The target is a cyanobacterial acetyltransferase, a ribosomal protein N-acetylase from Cyanophyceae, and the chain shown may be one domain of it.

Target sequence: MLSQFPELETENLLLRQVNQSDAKAIFKHFSDKEVLRYHDLEAFTNIEQAKNIIASFYHKFHSQQMIRWGIAKKEDNVIIGTCGFHNWVQKSFQAEIGYELSQAYWRKGIMTEALTAMIKFGFKKMELNRITATVMLENIASMKLLENNGFVEEGVLREHGFWKGGFHDLKIFALLKKEALQYLKE

The site centers on the target helix running from Glu48 to His62, which presents a small Ala55 among Lys51, Asn52, Tyr58 and His59. Gln20 lies nearby, and Phe30, Leu41, Ile53, Phe57 and Arg68 line a largely hydrophobic pocket.

The starting design is a 63-residue minibinder: MLWALTFRDADGEEFTYIADTDDDDVDGEEAREFARYLAEQFGYVSVTVTPPTPEERRQYLSF

Here is the predicted structure of the unmutated complex.
């Protein structure tokens, strides 16, 4: 049970709680249709939606259902994406990750840096045994990212998702604690 | 259960969040506890907790 929001620090990033002062950055991030192309969330059209998702992050953490970090650059503390754990099944020592990053920061190693810290936290502090991710088959970049971080493909969940007017096949990946020794050293 | 948490700041501006609490939160006690917590975190001066209207229910985000 986490009583305080866990902030994580990496070489270039701060993974921190998103707050109301971040509403403009969150709105900019989630108003970009390309960022949300493969996600179950419609692009935001007003800042109240950003304030609402921030409140939801507080609520879900307060109720022990989800941890959603804002990914901030250390140099200016500006949120450029989010990442975290959801579908947390404590009895089974497992949780699912989700993430997205603003377009300007793609393919620069930033999400790998964030995921490394997050995965380490999951195995060490959340005591997880299994971390999963589900990804649309068209999202090649995300699948490559997961494979490069040691995740193993487990199969296709046919028409597992329904959003934006359609059913979607999702590929499921998993990483087990015993496979992730490089994250546990330190 | 869904509850509408309507916050008001010192300037009188409102912000409404649709909270999904436990199915047994029939009196809204969990919703009010969270409302007090969030008001303290964000500096709101008052909060009202009510059952959501049909329109407010449609605004619910299940992120």
């Amino acid at each position: 049970m986490l009583s305080q929001f866990p902030e994580l620090e990496t070489e270039n990033l701060l993974l921190r709680q998103v707050n109301q002062s971040d509403a403009k950055a969150i709105f900019k991030h989630f108003s970009d249709k390309e960022v949300l192309r493969y996600h179950d969330l419609e692009a935001f059209t007003n800042i109240e939606q950003a304030k609402n998702i921030i409140a939801s992050f507080y609520h879900k953490f307060h109720s022990q259902q989800m941890i959603r970090w804002g990914i901030a650059k250390k140099e200016d503390n500006v949120i450029i994406g989010t990442c975290g754990f959801h579908n947390w099944v404590q009895k089974s020592f497992q949780a699912e990750i989700g993430y997205e990053l603003s377009q300007a920061y793609w393919r620069k190693g930033i999400m790998t840096e964030a995921l490394t810290a997050m995965i380490k936290f999951g195995f060490k502090k959340m005591e997880l045994n299994r971390i999963t991710a589900t990804v649309m088959l068209e999202n090649i970049a995300s699948m490559k990212l997961l494979e490069n971080n040691g995740f193993v493909e487990e199969g296709v969940l046919r028409e597992h998702g329904f959003w934006k007017g359609g059913f979607h096949d999702l590929k499921i990946f998993a990483l087990l604690k015993k496979e992730a020794l490089q994250y546990l050293k330190e | 259960m869904l509850w509408a948490l309507t916050f008001r700041d010192a300037d009188g501006e409102e912000f409404t969040y649709i909270a999904d609490t436990d199915d047994d939160d029939v009196d809204g006690e969990e919703a009010r506890e969270f409302a007090r917590y969030l008001a303290e975190q964000f500096g709101y001066v008052s909060v009202t907790v009510t059952p959501p209207t049909p329109e407010e229910r449609r605004q619910y985000l299940s992120f």

The binder's second strand lays Phe15 and Tyr17 against the target helix. Its first helix brings Glu33, Phe34, Tyr37, Leu38, Gln41 and Phe42 to the surface around target Tyr58 and His62, and its terminal Phe63 sits in the pocket. All structures and binding outcomes here come from computational prediction, not from measurement. Each round edits the parent sequence, meaning the best design so far.

What happens when F34L, Y37D and L38K are made together in the binder's first helix? Predicted binding is greatly reduced. In the parent sequence, Phe34, Tyr37 and Leu38 together cover target Ala55, Tyr58, His59 and His62. The variant cannot be placed reliably, so its contacts are unknown. Removing two rings and putting two charges on this face probably spoils its packing, although no single edit can be blamed.

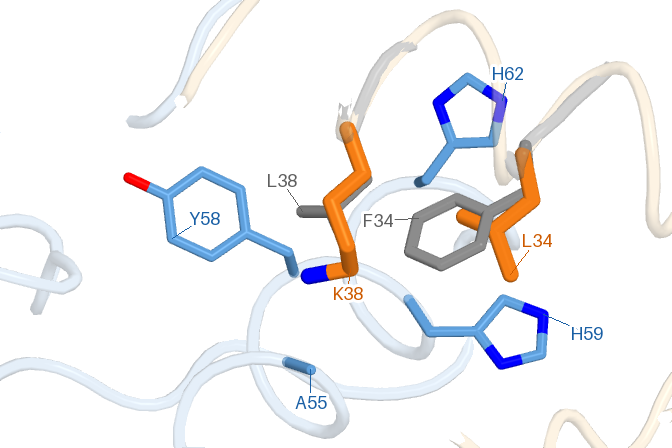
F34L and L38K are overlaid on the parent's pose, with old side chains gray, new ones orange, and target Ala55, Tyr58, His59 and His62 blue. Throughout, dashed lines are the polar contacts of just the one model drawn; the discussion ignores those that don't recur across predictions.

How does the binder fare with F15A and D20N in the strand and F34H in the helix? It is far inferior by the score, and no dependable binding arrangement emerges. Binder Phe15 normally lies across target Lys51, Asn52 and Ala55, while Asp20 only grazes target His59. Alanine removes the ring at 15 and histidine makes position 34 more polar, which may weaken two parts of the interface at once.

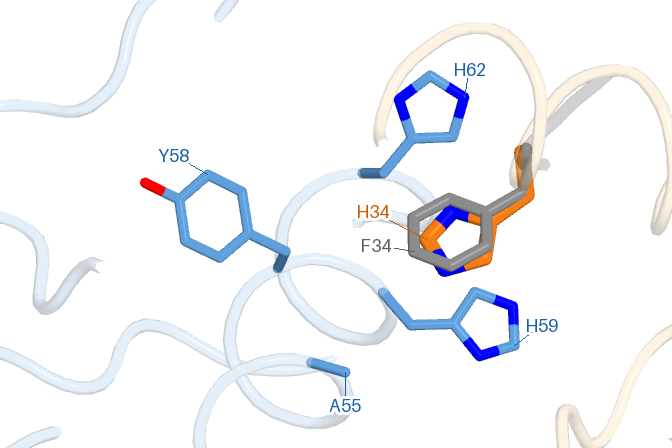
F34H is overlaid on the parent's pose beside target Ala55, Tyr58, His59 and His62.

What does F15W do on its own? This edit is predicted to destabilize the complex severely. Tryptophan meets the same target residues as phenylalanine, namely Lys51, Asn52 and Ala55, so the contacts do not explain the loss. One possibility is that the larger double ring fits poorly between the binder strand and the target helix.

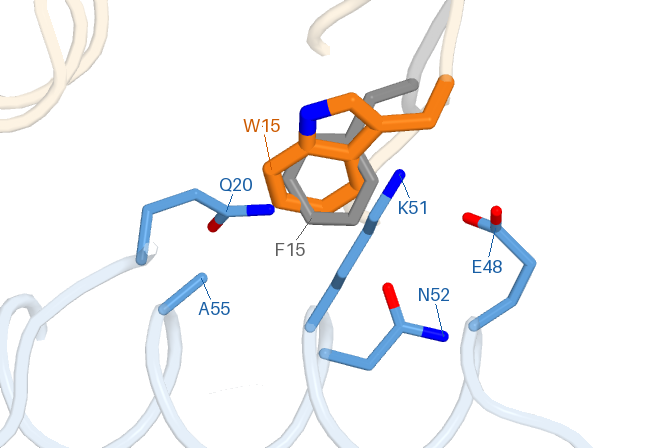
F15W is shown with target Gln20, Glu48, Lys51, Asn52 and Ala55.

What follows from F34M and Y37R in the helix, with Y44I in the loop after it? Predicted binding is sharply reduced, and the starting design remains the parent sequence. The edits remove both rings that rest on target His62, along with the binder Tyr44 side chain, at a position that hydrogen-bonds to target Gln20. Any of these losses could matter, but the variant's placement is too uncertain to say what replaces them.

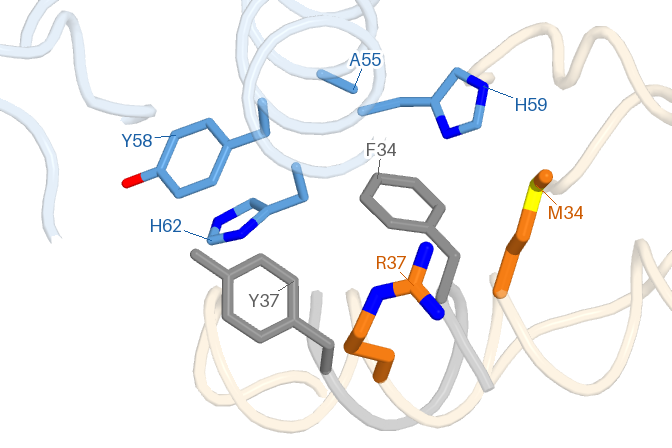
F34M and Y37R appear beside target Ala55, Tyr58, His59 and His62.

How does L61I, in the binder's terminal loop, affect the complex? It is predicted to stabilize it, and the edit is carried forward. Leu61 only brushes target Gln49, Asn52 and Ile53, whereas Ile61 settles against target Phe44 and Gln49. Binder Phe63 also gains a contact with target Met66. Isoleucine is the same size as leucine but branches nearer the backbone, so the benefit probably comes from a shape that seats the tail better.

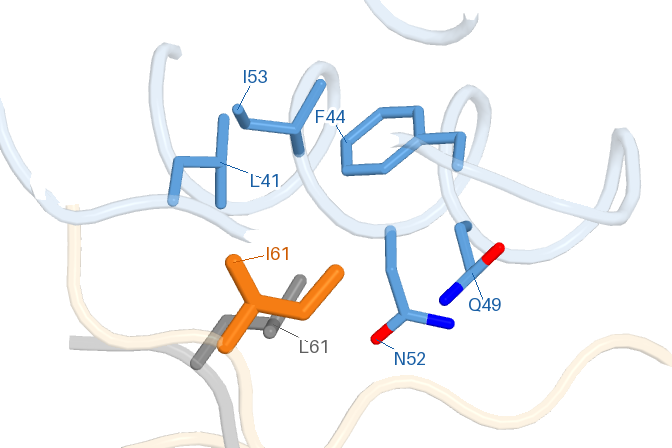
L61I is shown among target Leu41, Phe44, Gln49, Asn52 and Ile53.

What is the effect of A19V in the strand with E33Q and F42Y in the helix? The variant is far inferior by the score and has no trustworthy pose. In the parent sequence, Ala19 skims target His59, Glu33 hydrogen-bonds to target His62, and Phe42 lies against target Gln20 and Tyr58. Each edit looks conservative, yet the added bulk, lost charge or new hydroxyl could each disturb the fit, and this round cannot separate them.

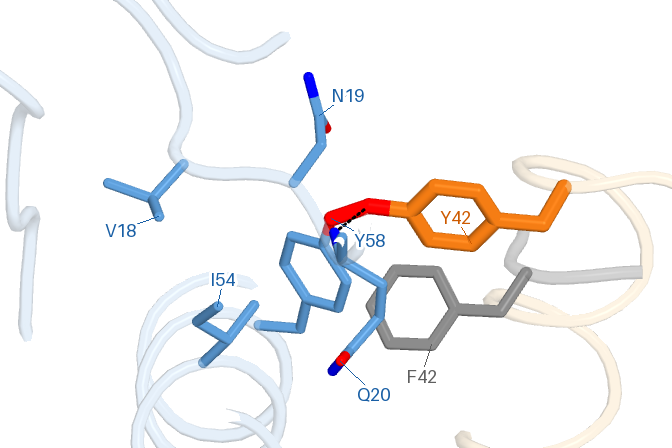
F42Y is drawn with target Val18, Asn19, Gln20, Ile54 and Tyr58.

What does F15W do now that the binder carries Ile61? Predicted binding is again greatly reduced. The tryptophan still touches target Lys51, Asn52 and Ala55, but a backbone hydrogen bond from binder Thr16 to target Asn52, present in the current parent sequence, disappears. This suggests that the bulkier ring nudges the strand out of position.

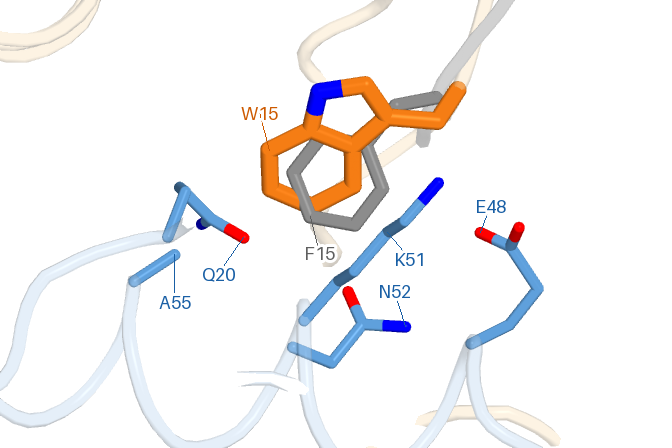
F15W appears near target Gln20, Glu48, Lys51, Asn52 and Ala55.

How does the pairing of D20E in the strand and L38F in the helix compare? It is superior by the score and becomes the parent sequence. Glu20, like the aspartate before it, hardly reaches target His59. Binder Leu38 contacts only target Tyr58 at this stage, while Phe38 spans Gln20, Ala55 and Tyr58, and binder Glu33 adds packing against target His62. The ring's wider coverage is a plausible cause, though neither edit is tested alone.

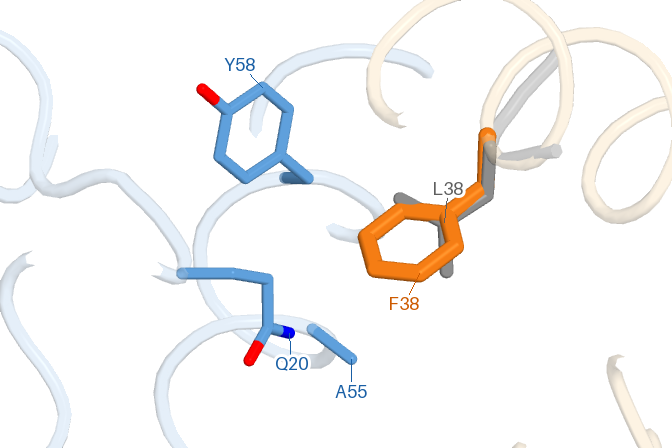
L38F is shown with target Gln20, Ala55 and Tyr58.

What comes of Q41E in the helix and F63L at the terminus? Predicted binding is essentially unchanged, and neither edit is kept. Position 41 has no lasting target contact with either side chain here. Leu63 retains target Ile53, Phe57 and Arg68 but gives up Phe30, Leu41, Met66 and a backbone hydrogen bond to Lys60. Binder Ile61 now reaches target Ile53 and binder Ser62 hydrogen-bonds to target Lys60, which may compensate.

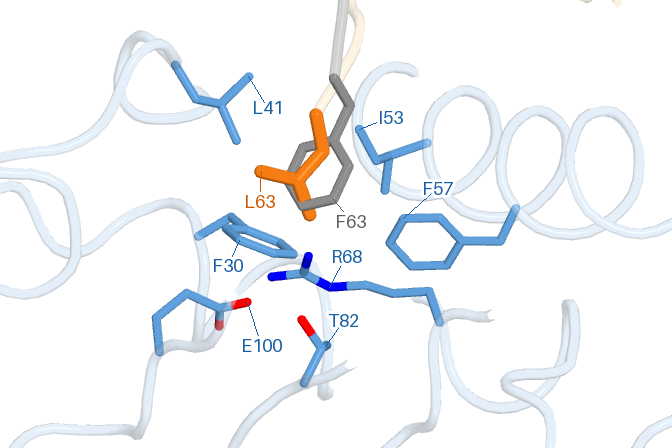
F63L is drawn among target Phe30, Leu41, Ile53, Phe57 and Arg68.

What happens with F34V and F38L in the helix and G43D just beyond it? Predicted binding is improved, and all three edits are carried forward. Val34 keeps target His59 but lets go of Tyr58 and His62, Leu38 keeps only target Tyr58, and position 43 stays without a steady contact. Meanwhile binder Tyr37 and Gln41 gain packing against target Tyr58, and binder Phe42 reaches target Ala55. Smaller side chains may let their neighbors settle closer, but the credit belongs to the combination.

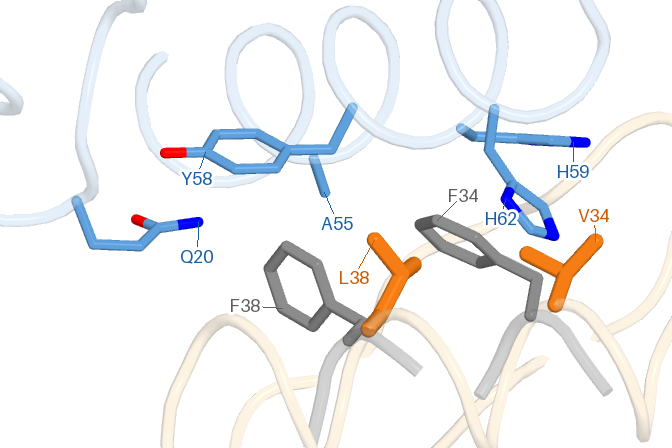
F38L and F34V appear with target Gln20, Ala55, Tyr58, His59 and His62.

How do F15Y in the strand and F63L at the terminus work together? The pair is inferior by the score. Tyr15 forms hydrogen bonds with target Lys51 and Asn52 but leaves Ala55, and target Asn52 loses its hydrogen bonds with the backbone of binder Thr16 and Ile18, as well as its packing with binder Tyr17. Leu63 contacts less of the pocket. Since F63L is tolerated alongside Q41E, the disturbed strand is the likelier cause.

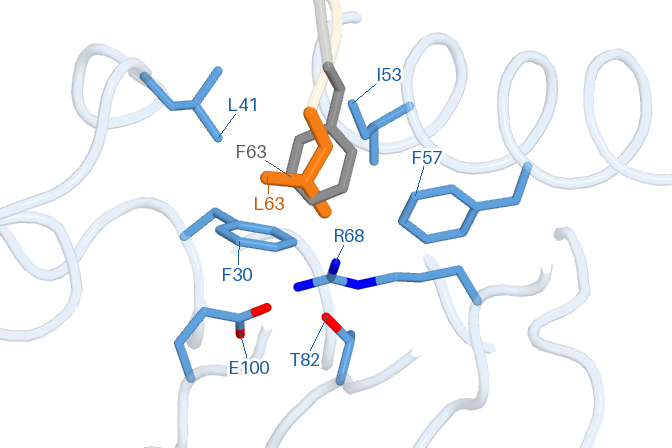
F63L is shown beside target Phe30, Leu41, Ile53, Phe57 and Arg68.

What do the helix edits V34P and L38V bring about? They are predicted to destabilize the complex strongly. Both positions actually touch more of the target, with Pro34 adding His62 and Ser63 and Val38 adding His59. However, binder Thr16 loses its hydrogen bond to target Asn52, and binder Tyr17 loses its own to target His59. Proline lacks the backbone NH that a helix relies on, so a distorted helix may shift the binder at the strand's expense.

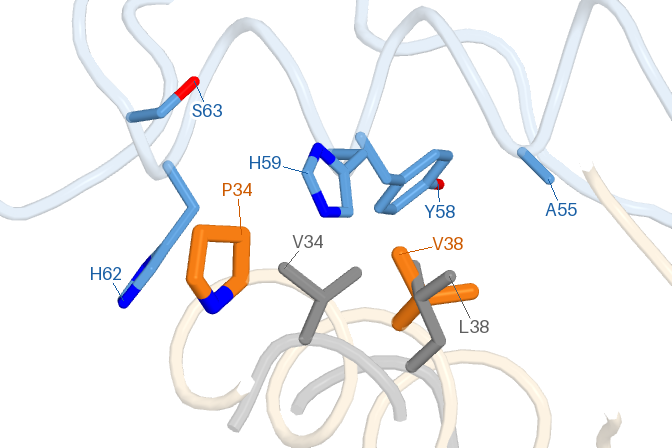
L38V and V34P are drawn with target Ala55, Tyr58, His59, His62 and Ser63.

What if F15Y is combined with the helix edit F42I? Predicted binding is reduced by a wide margin. Tyr15 holds only target Lys51, losing Asn52 and Ala55, while Ile42 holds only target Gln20, losing Ala55 and Tyr58. Both phenylalanines of the parent sequence close around the target's Ala55, and uncovering that hydrophobic spot is a reasonable explanation.

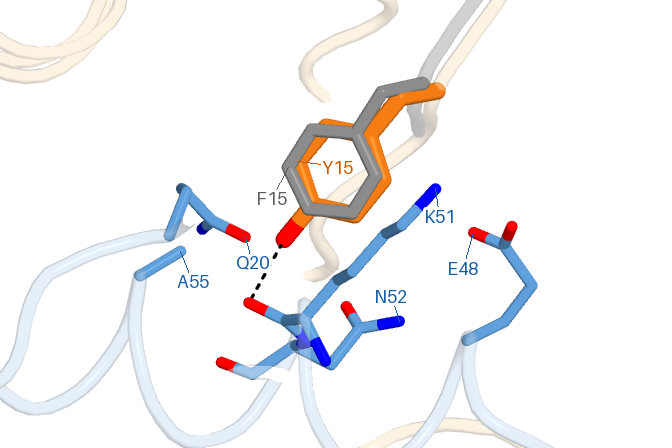
F15Y appears with target Gln20, Glu48, Lys51, Asn52 and Ala55.

And what if F15Y is instead paired with Y37N in the helix? This variant is far inferior by the score. Tyr15 hydrogen-bonds to the target backbone at Lys51 and Asn52 but again leaves Ala55, and binder Thr16 and Ile18 lose their bonds to target Asn52. Short, polar Asn37 scarcely reaches target Tyr58, where tyrosine covers both Tyr58 and His62, and binder Glu33 loses its bond to target His62. The new hydrogen bonds apparently cannot repay these losses.

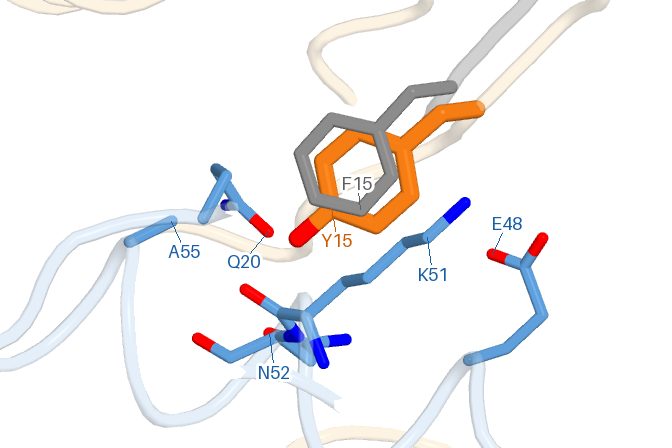
F15Y is drawn against target Gln20, Glu48, Lys51, Asn52 and Ala55.

How does the binder respond to V34Q in the helix with the loop edits D23P and D43G? Its predicted binding is reduced. Neither loop position holds a contact with the target before or after. Gln34 still rests on target His59, but neighboring binder Glu33 loses both its hydrogen bond and its packing with target His62. The longer, polar glutamine may unsettle that neighbor, or the loop edits may act through the binder's fold.

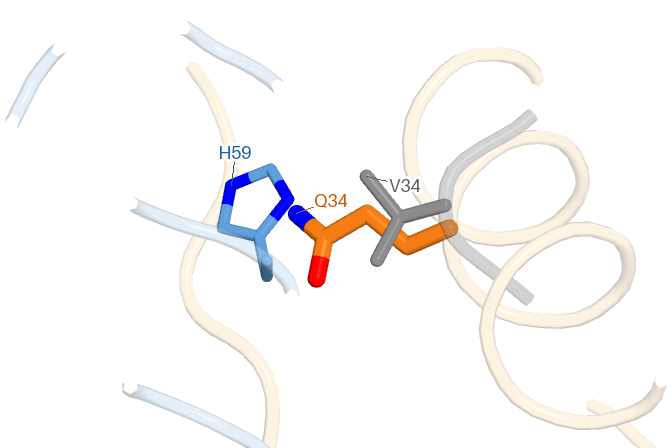
V34Q is shown next to target His59.

What results from E20W in the strand, E33N in the helix and I61Q in the tail? Together they are predicted to destabilize the complex greatly. Trp20 remains at the fringe of target His59 despite its size. Asn33 keeps the hydrogen bond to target His62 but loses the packing. Gln61 leaves target Phe44 and Gln49 for Leu41 and Glu42, bonding to the latter's backbone. Trading a hydrophobic contact for a polar one probably contributes, although its share is unknown.

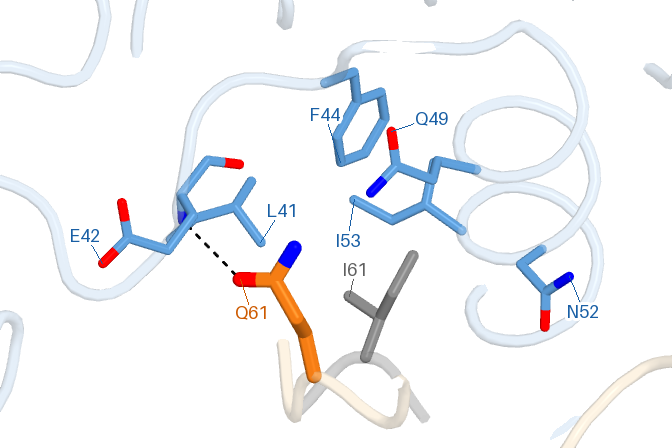
I61Q appears among target Leu41, Glu42, Phe44, Gln49, Asn52 and Ile53.

Where do I18A in the strand and Y37F and L38F in the helix leave the design? They leave it far inferior by the score. Ala18 preserves the backbone bond to target Asn52, and Phe37 still covers target Tyr58 and His62. Phe38 adds target Ala55 and His59, but binder Phe42 loses target Gln20 and Ala55. Because L38F is part of an earlier improvement, its effect may depend on its neighbors. Here it may displace Phe42, or trimming Ile18 may weaken the binder's own packing.

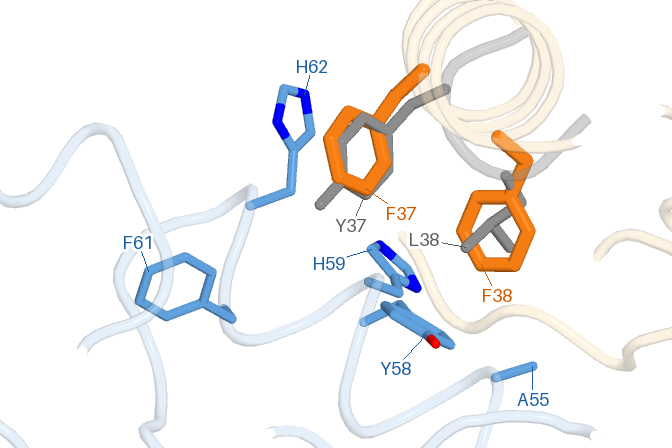
L38F and Y37F are shown with target Ala55, Tyr58, His59, Phe61 and His62.

What is the outcome of Y17P in the strand with Y37R and F42K in the helix? Predicted binding is drastically reduced, and the variant finds no reliable position on the target. In the parent sequence, Tyr17 lies along target Asn52, Ala55, Ser56 and His59 and hydrogen-bonds to that histidine. Proline removes this ring and probably distorts the strand, while the other edits replace two rings around target Tyr58 with flexible, positively charged chains.

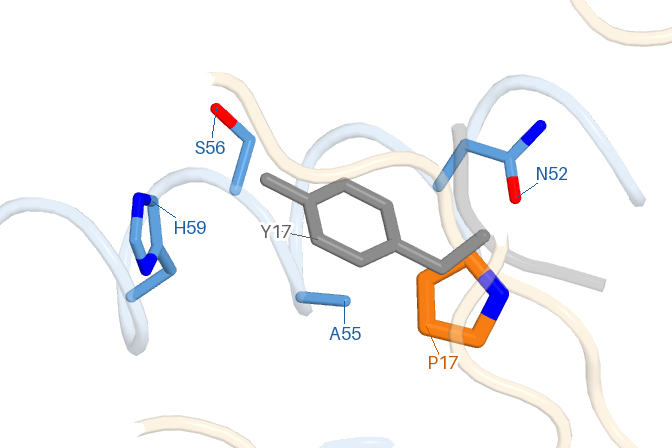
Y17P is drawn beside target Asn52, Ala55, Ser56 and His59.

The best design comes from the tenth round and is far superior to the start by the score, with a confidently predicted interface. It carries D20E, F34V, G43D and L61I, position 38 having returned to leucine.

Its sequence is: MLWALTFRDADGEEFTYIAETDDDDVDGEEAREVARYLAEQFDYVSVTVTPPTPEERRQYISF

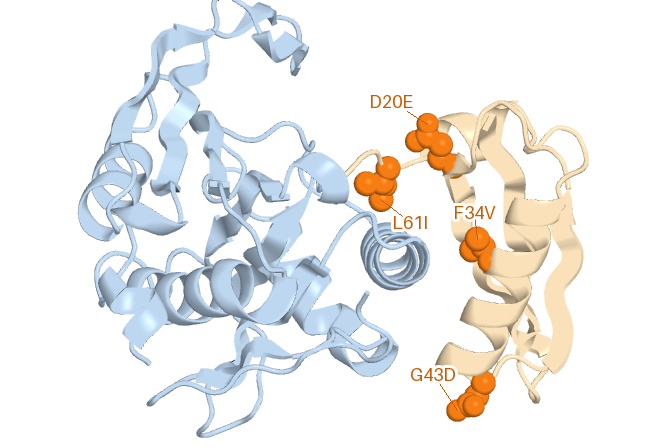
The whole final complex shows the target in pale blue and the binder in pale orange, with side chains that differ from the start as orange spheres.

Against this target, the predictions favor a binder that combines strand, helix and tail contacts. On the strand, they favor Phe15 and Tyr17 around target Ala55, with the backbone of Thr16 and Ile18 hydrogen-bonded to target Asn52. On the helix, they favor Tyr37, Leu38, Gln41 and Phe42 around target Tyr58, Glu33 bonded to target His62, and a compact hydrophobic Val34 against target His59, though these helix preferences rest on combined edits. In the tail, isoleucine at 61 against target Phe44 and Gln49 is the one gain traced to a single edit. Position 63 suits a large hydrophobic side chain, with phenylalanine contacting more of the pocket and leucine tolerated in one setting.

The predictions disfavor tryptophan at binder position 15, and every combination with tyrosine there also loses. They likewise argue against combinations that put proline into the contacting strand or helix, charges at binder positions 37, 38 or 42, or a polar side chain at 61. Above all, they favor keeping the strand seated against target Asn52 and Ala55 over adding contacts that dislodge it.